# Minibinder variants against a bacterial nucleotidyltransferase

The starting design was a helical minibinder of 75 residues that rested its first and fourth helices against a bacterial nucleotidyltransferase.

Target sequence: MESAPLTRDVAIARLAAAEPDIRALGVARLALFGSVARDEARPDSDVDVLVQFSPGQKSYGQFIALSELLESLLHRRVELVTTETLSPFLGPRILAEAQNHIVLGG

Starting design: SLKEVRRYMRYAYFALYIDFGFNEKQVRAYLKTPPIQNFIKALVAYTPYKERKRALDDFFDENRDAILEFKKKHQ

Computed backbone of the complex, before any changes:
């Protein structure tokens, strides 16, 4: 049972503390968006994360490994969106929101 | 749910685009075909959450030849 909603600052702190592990999976940039980024999350909210992988370090296997790492760090389901899939599935509002909540910069 | 089906369609998009080297038109065409559509619908309906990403990966491995043949025919 989730005891409390995940706050933006806690999510940022946990992800930032794991920066070496996250970058080891080929991550160049990582940002939050959605309800956690807005501090509007419910206890059972998914965490929305936008990721940019480094050139030449992209695979679905790394995507799975990153998703699993992030879920272990945040103790929540993670909806992981990549920059490659952003345009077909997400609007400009999500991109603008993610730019305000960059966790790992490039 | 429809939201979850859309989630795994996005994951499949990534795999086709990156691992199989599809262009955007090829990905959109493939994702409309019954094999992947039916698989993702069943995945969401019957596969436990924690197993879904790996199960999707297994689908691509098991259907690799058919997917690569699709790529050739849709250049």
């Amino acid at each position: 049972m989730e005891s409390a909603p995940l706050t933006r600052d806690v999510a940022i702190a946990r992800l930032a503390a794991a920066e070496p592990d996250i970058r080891a999976l080929g991550v160049a940039r990582l940002a939050l968006f959605g309800s956690v980024a807005r501090d509007e999350a419910r206890p059972d909210s998914d965490v929305d994360v936008l990721v940019q992988f480094s050139p030449g370090q992209k695979s679905y296997g790394q995507f799975i490994a990153l998703s699993e790492l992030l879920e272990s760090l945040l103790h929540r389901r993670v909806e992981l969106v990549t920059t490659e899939t952003l345009s077909p599935f997400l609007g400009p509002r999500i991109l603008a929101e993610a730019q305000n909540h960059i966790v790992l910069g490039g | 749910s429809l939201k979850e089906v859309r989630r795994y369609m996005r994951y499949a998009y990534f795999a086709l685009y990156i691992d199989f080297g599809f262009n955007e038109k090829q990905v959109r065409a493939y994702l409309k075909t019954p094999p992947i559509q039916n698989f993702i619908k069943a995945l969401v309906a019957y596969t436990p959450y924690k197993e879904r990403k790996r199960a999707l990966d297994d689908f691509f491995d098991e259907n690799r030849d058919a997917i690569l043949e699709f790529k050739k025919k849709h250049q």

On binder helix 1, R7 and R10 formed salt bridges with an acidic patch made by target D46 and E79, while F14 sat among target F53, Y60, F63 and T82. Helix 4 ran along the target helix bearing Y60, I64, S67 and E71. Every structure and binding effect described here was computed, not measured.

## 1. A15->F and Y17->F

The first candidate put phenylalanine in place of A15, which touched target Y60, and Y17, which lay against target E84. It ranked far worse than the start. Both new rings kept those partners, but binder D19 no longer packed against Y60. Bulk at position 15 may have crowded the tyrosine, though the mutations were not tested separately.

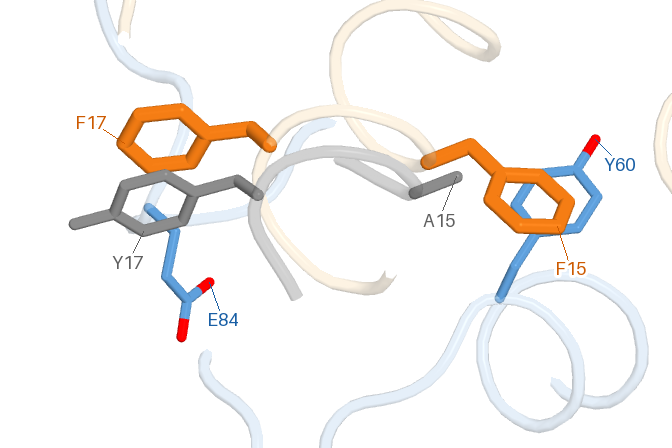
A15->F and Y17->F beside target Y60 and E84, with old side chains gray, new ones orange and target residues blue. Here and below, any dashes link polar atoms that lie close in one sampled model; some don't hold up in repeat predictions, and the text doesn't count them.

## 2. F14->M

Methionine replaced F14, whose ring nestled among target F53, Y60, F63 and T82. The result was a large predicted loss, and the candidate could not be placed reliably on the target. A flexible chain probably could not fill this aromatic pocket as a flat ring did.

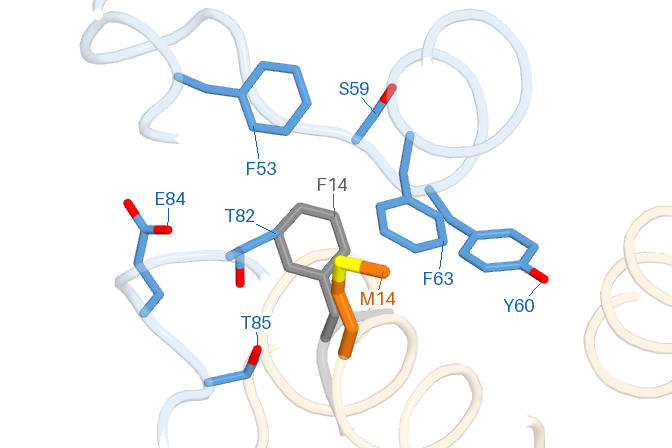
F14->M among target F53, Y60, F63 and T82.

## 3. Y17->I

Y17, resting on target E84, became isoleucine. Predicted affinity rose, making this candidate the current lead. I17 only grazed E84, while binder I18 lost its packing against E84, and binder D19 against target S59 and Y60. The tyrosine appeared dispensable, but these sparser contacts did not explain the gain.

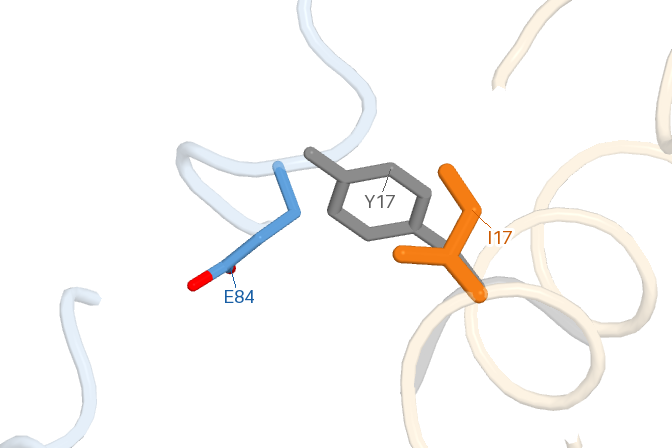
Y17->I next to target E84.

## 4. R7->V and F14->Y

Valine replaced R7, which had a salt bridge to target D46, and tyrosine replaced F14 in the aromatic pocket. The pair was predicted to weaken binding greatly, and no dependable binding mode emerged. Losing the charge pair, burying a hydroxyl among nonpolar rings, or both could have been responsible.

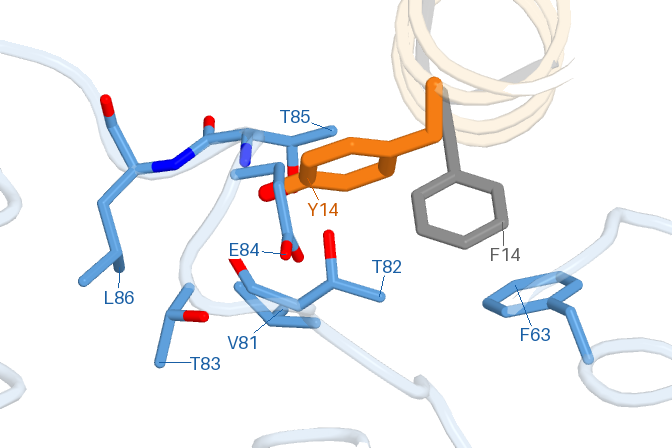
F14->Y, with the variant laid onto the earlier design's pose, near target F63, T82, E84 and T85.

## 5. D57->K and D58->K

Two aspartates on helix 4 became lysines: D57 lay against target Y60 and I64, while D58 had no lasting contact. The candidate ranked better, and both mutations were carried forward. K57 kept the same partners and binder K58 stayed free. On helix 1, R7 gained a hydrogen bond to the backbone of target V78 and contact with E79, and I18 reached target S59. The added positive charge plausibly suited a target surface rich in glutamates.

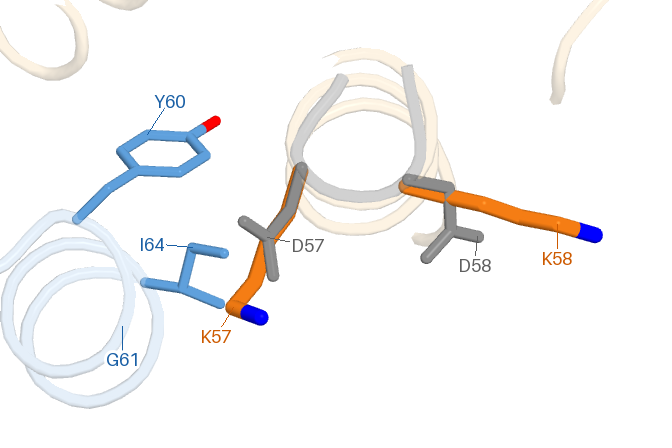
D57->K and D58->K with target Y60, G61 and I64.

## 6. K57->I

The new K57, lying across target Y60 and I64, was changed to isoleucine. Predicted affinity fell sharply. I57 touched the same residues, but binder K53 lost its backbone hydrogen bond to Y60, and binder F14 lost contact with target F53. A branched, uncharged side chain may have shifted the binder's seating in a way that new salt bridges elsewhere did not offset.

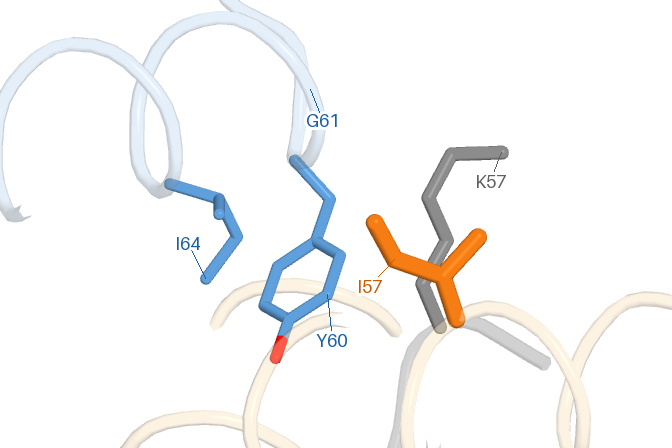
K57->I beside target Y60, G61 and I64.

## 7. I18->R and K53->S

Arginine replaced I18, which touched target K58, S59 and E84. Serine replaced binder K53, which lay along target I64 and hydrogen-bonded to S67. This candidate ranked far below the current lead, and its placement was uncertain. Arginine may have been repelled by target K58, and serine was probably too short to cover I64.

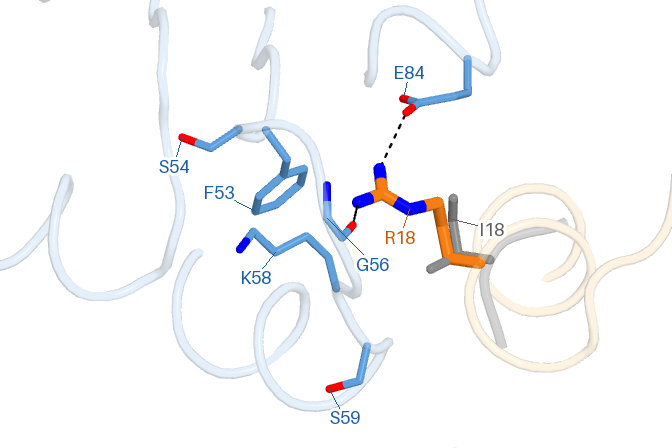
I18->R near target K58, S59 and E84.

## 8. R54->K and L56->F

R54, which touched target I64 and formed a salt bridge with E68, became lysine, while L56, against target Y60, became phenylalanine. A large predicted loss followed, with no trustworthy model of the complex. The larger ring might have crowded Y60, or lysine might have paired less well with E68.

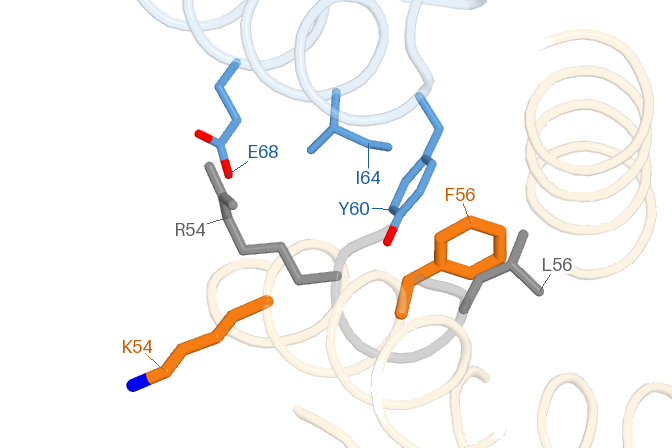
R54->K and L56->F with target Y60, I64 and E68.

## 9. F14->S and K53->R

Serine took the place of the pocket residue F14, and arginine that of binder K53 beside target I64 and S67. The candidate ranked far worse. R53 engaged target I64, S67, E68 and E71, whereas S14 merely brushed target F63 and T85. The emptied pocket seemed the likelier cause, given the earlier result for F14->M alone.

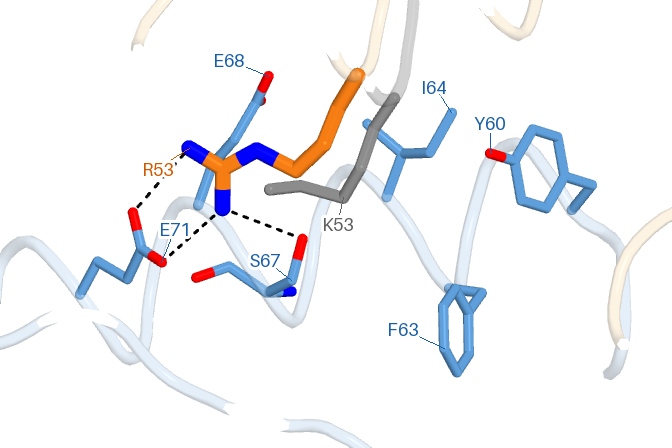
K53->R alongside target I64, S67, E68 and E71.

## 10. R10->K and F14->R

R10, which paired with target E79 and touched T85, became lysine, and F14 in the aromatic pocket became arginine. Binding was predicted to weaken severely, and the binder found no convincing position. Burying a charge among aromatic rings was probably costly, though a share for R10->K could not be excluded.

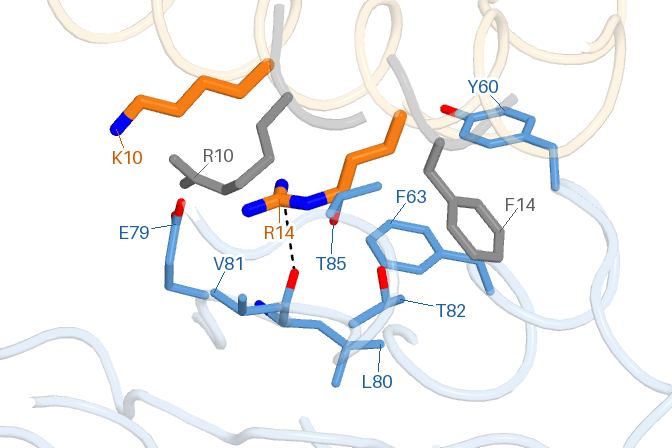
R10->K and F14->R near target Y60, F63, E79 and T85.

## 11. Y13->A and I18->A

Alanine replaced both Y13, which leaned on target T85, and I18, which met target K58, S59 and E84. This brought a predicted gain, and the candidate became the current lead. A13 scarcely reached T85, while A18 still touched K58 and S59. Binder F14 traded contact with T85 for S59, and binder I17 settled against E84. Smaller neighbours may have let helix 1 sit more comfortably around the pocket.

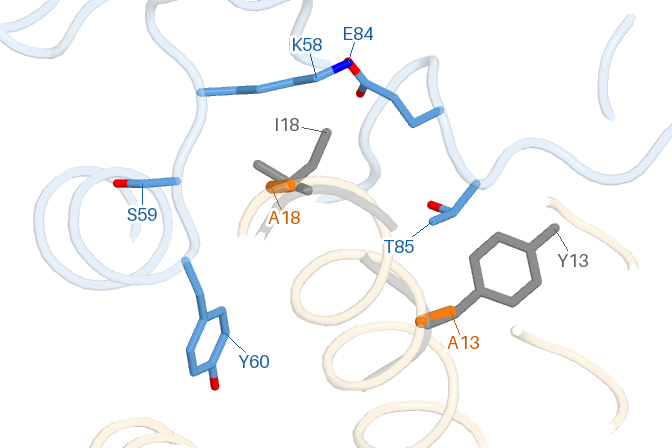
Y13->A and I18->A with target K58, S59, E84 and T85.

## 12. A18->Y and Y49->W

A18, next to target K58 and S59, became tyrosine. Tryptophan replaced Y49, which lay against target E71 and R77 and hydrogen-bonded to E71. Predicted affinity fell. W49 kept the packing without the hydrogen bond, and Y18 touched target K58 and E84 as binder F14 and I17 lost E84. Either the missing bond or renewed bulk at position 18 could have accounted for the drop.

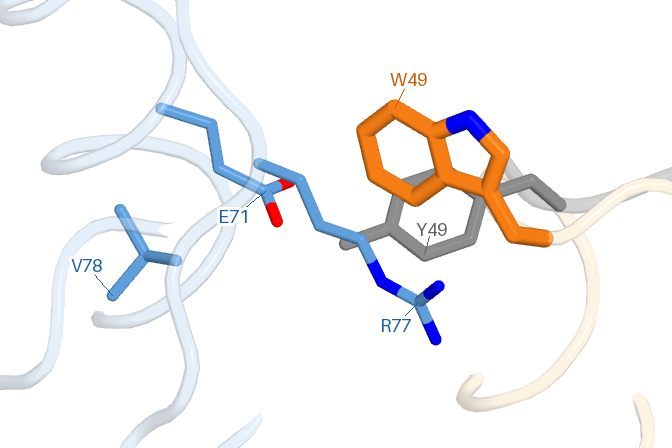
Y49->W beside target E71, R77 and V78.

## 13. A15->I and Y49->P

Isoleucine replaced A15 against target Y60, and proline replaced Y49 against target E71 and R77. The candidate ranked worse than the current lead. I15 still met Y60, though binder D19 no longer packed there, and P49 lost E71 and hardly reached R77. Crowding at Y60, the lost tyrosine contacts and proline's poor fit in helices were all plausible causes.

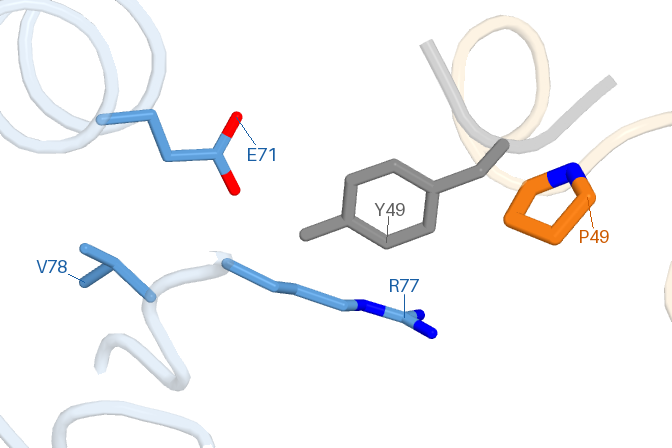
Y49->P beside target E71, R77 and V78.

## 14. A55->K and N63->K

Lysines replaced A55 and N63, helix 4 residues with no persistent target contact. The ranking was essentially unchanged, and the current lead stayed. Neither lysine engaged the target, suggesting that further positive charge away from the interface added little.

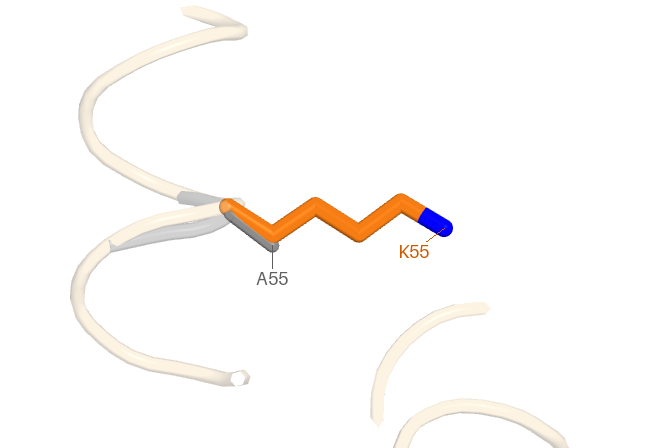
A55->K, with no target residue close enough to be drawn.

## 15. Y11->E

Y11, which rested on target F63, became glutamate. Predicted affinity held about level, and the mutation was not kept. E11 touched target F63 and Y60 and hydrogen-bonded to Y60, while binder K53 lost its hydrogen bonds to target Y60 and S67. The gains and losses may have cancelled.

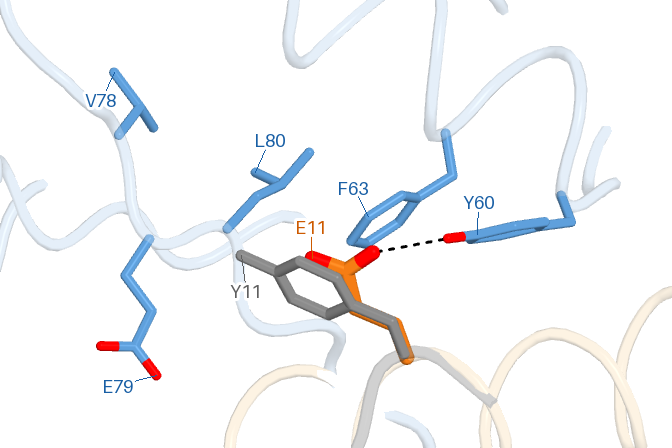
Y11->E near target Y60, F63 and L80.

## 16. R54->Y

Tyrosine replaced R54, which contacted target I64 and paired with E68. The candidate ranked about even with the current lead and did not replace it. Y54 lay against both residues, so ring packing perhaps made up for the salt bridge.

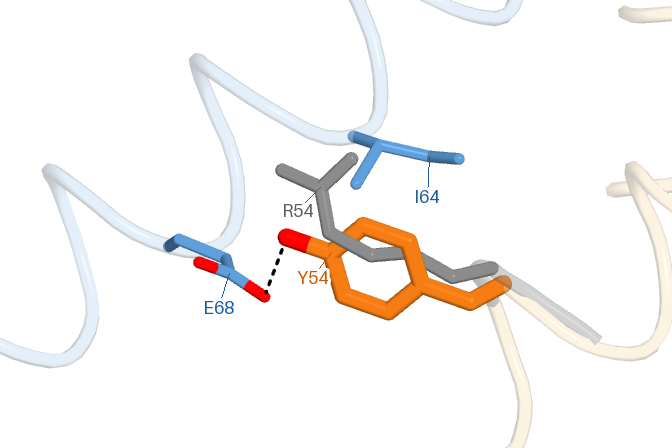
R54->Y with target I64 and E68.

## 17. D19->W

D19, which touched target Y60 and hydrogen-bonded to its backbone, became tryptophan. The predicted loss was large. W19 still touched Y60 but lacked the hydrogen bond, and binder F14 and A18 lost contact with target S59. A small acceptor probably suited this backbone site much better than a bulky ring.

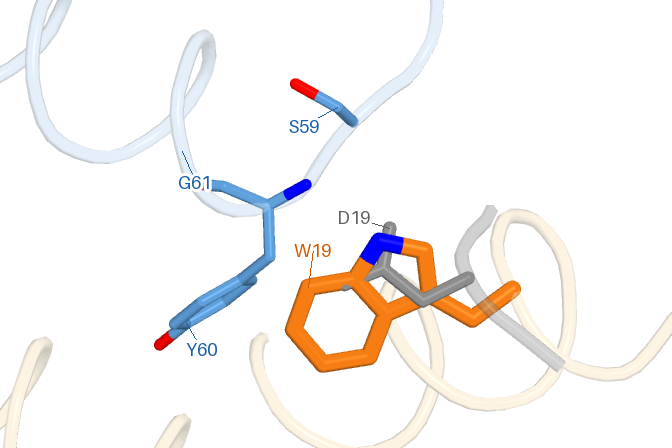
D19->W beside target S59, Y60 and G61.

## 18. K53->M

Methionine replaced binder K53, which lay along target I64 and S67, with a hydrogen bond to S67 and a salt bridge to E71. Predicted binding stayed much the same, and the current lead was retained. M53 gave up those polar links, kept the packing and the backbone hydrogen bond to target Y60, and also reached target F63. Nonpolar contact apparently compensated.

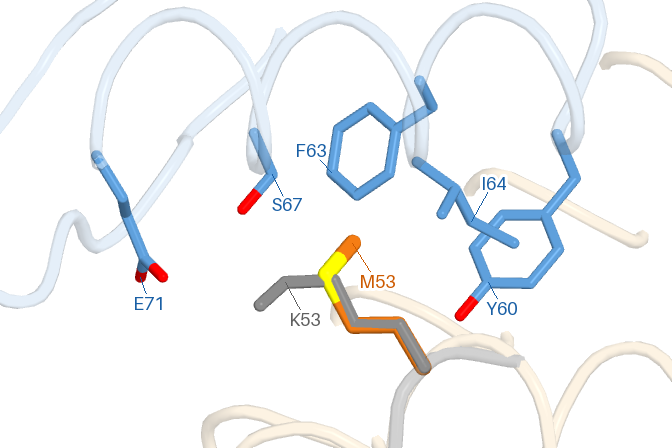
K53->M among target Y60, F63, I64, S67 and E71.

## The best design

The best design overall was candidate 11, which carried Y13->A, Y17->I, I18->A, D57->K and D58->K. It ranked far better than the start, and its interface was modelled with confidence.

Final design: SLKEVRRYMRYAAFALIADFGFNEKQVRAYLKTPPIQNFIKALVAYTPYKERKRALKKFFDENRDAILEFKKKHQ

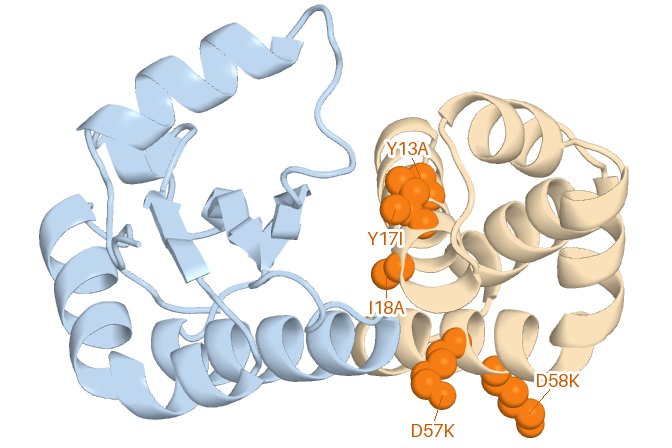
The whole final complex, with the target pale blue, the binder pale orange and side chains that differ from the start as orange spheres.

## What the predictions favored

On helix 1, the predictions favored phenylalanine at position 14, seated among target F53, Y60 and F63, and aspartate at 19, bonded to the Y60 backbone. Around these they preferred compact side chains: alanine at 13, 15 and 18, and isoleucine at 17. Arginines at 7 and 10 paired with target D46 and E79, although neither was tested alone.

On helix 4, the favored combination had tyrosine at 49 for target E71, leucine at 56 against target Y60, and lysines rather than aspartates at 57 and 58. Binder positions 11, 53 and 54 were more forgiving, each accepting a substitute that made alternative contacts.

The clearest things to avoid were replacing binder F14, putting tryptophan at 19 and putting isoleucine at 57. Paired mutations also argued, less directly, against bulk at 15, 18 or 56 and against giving up Y49.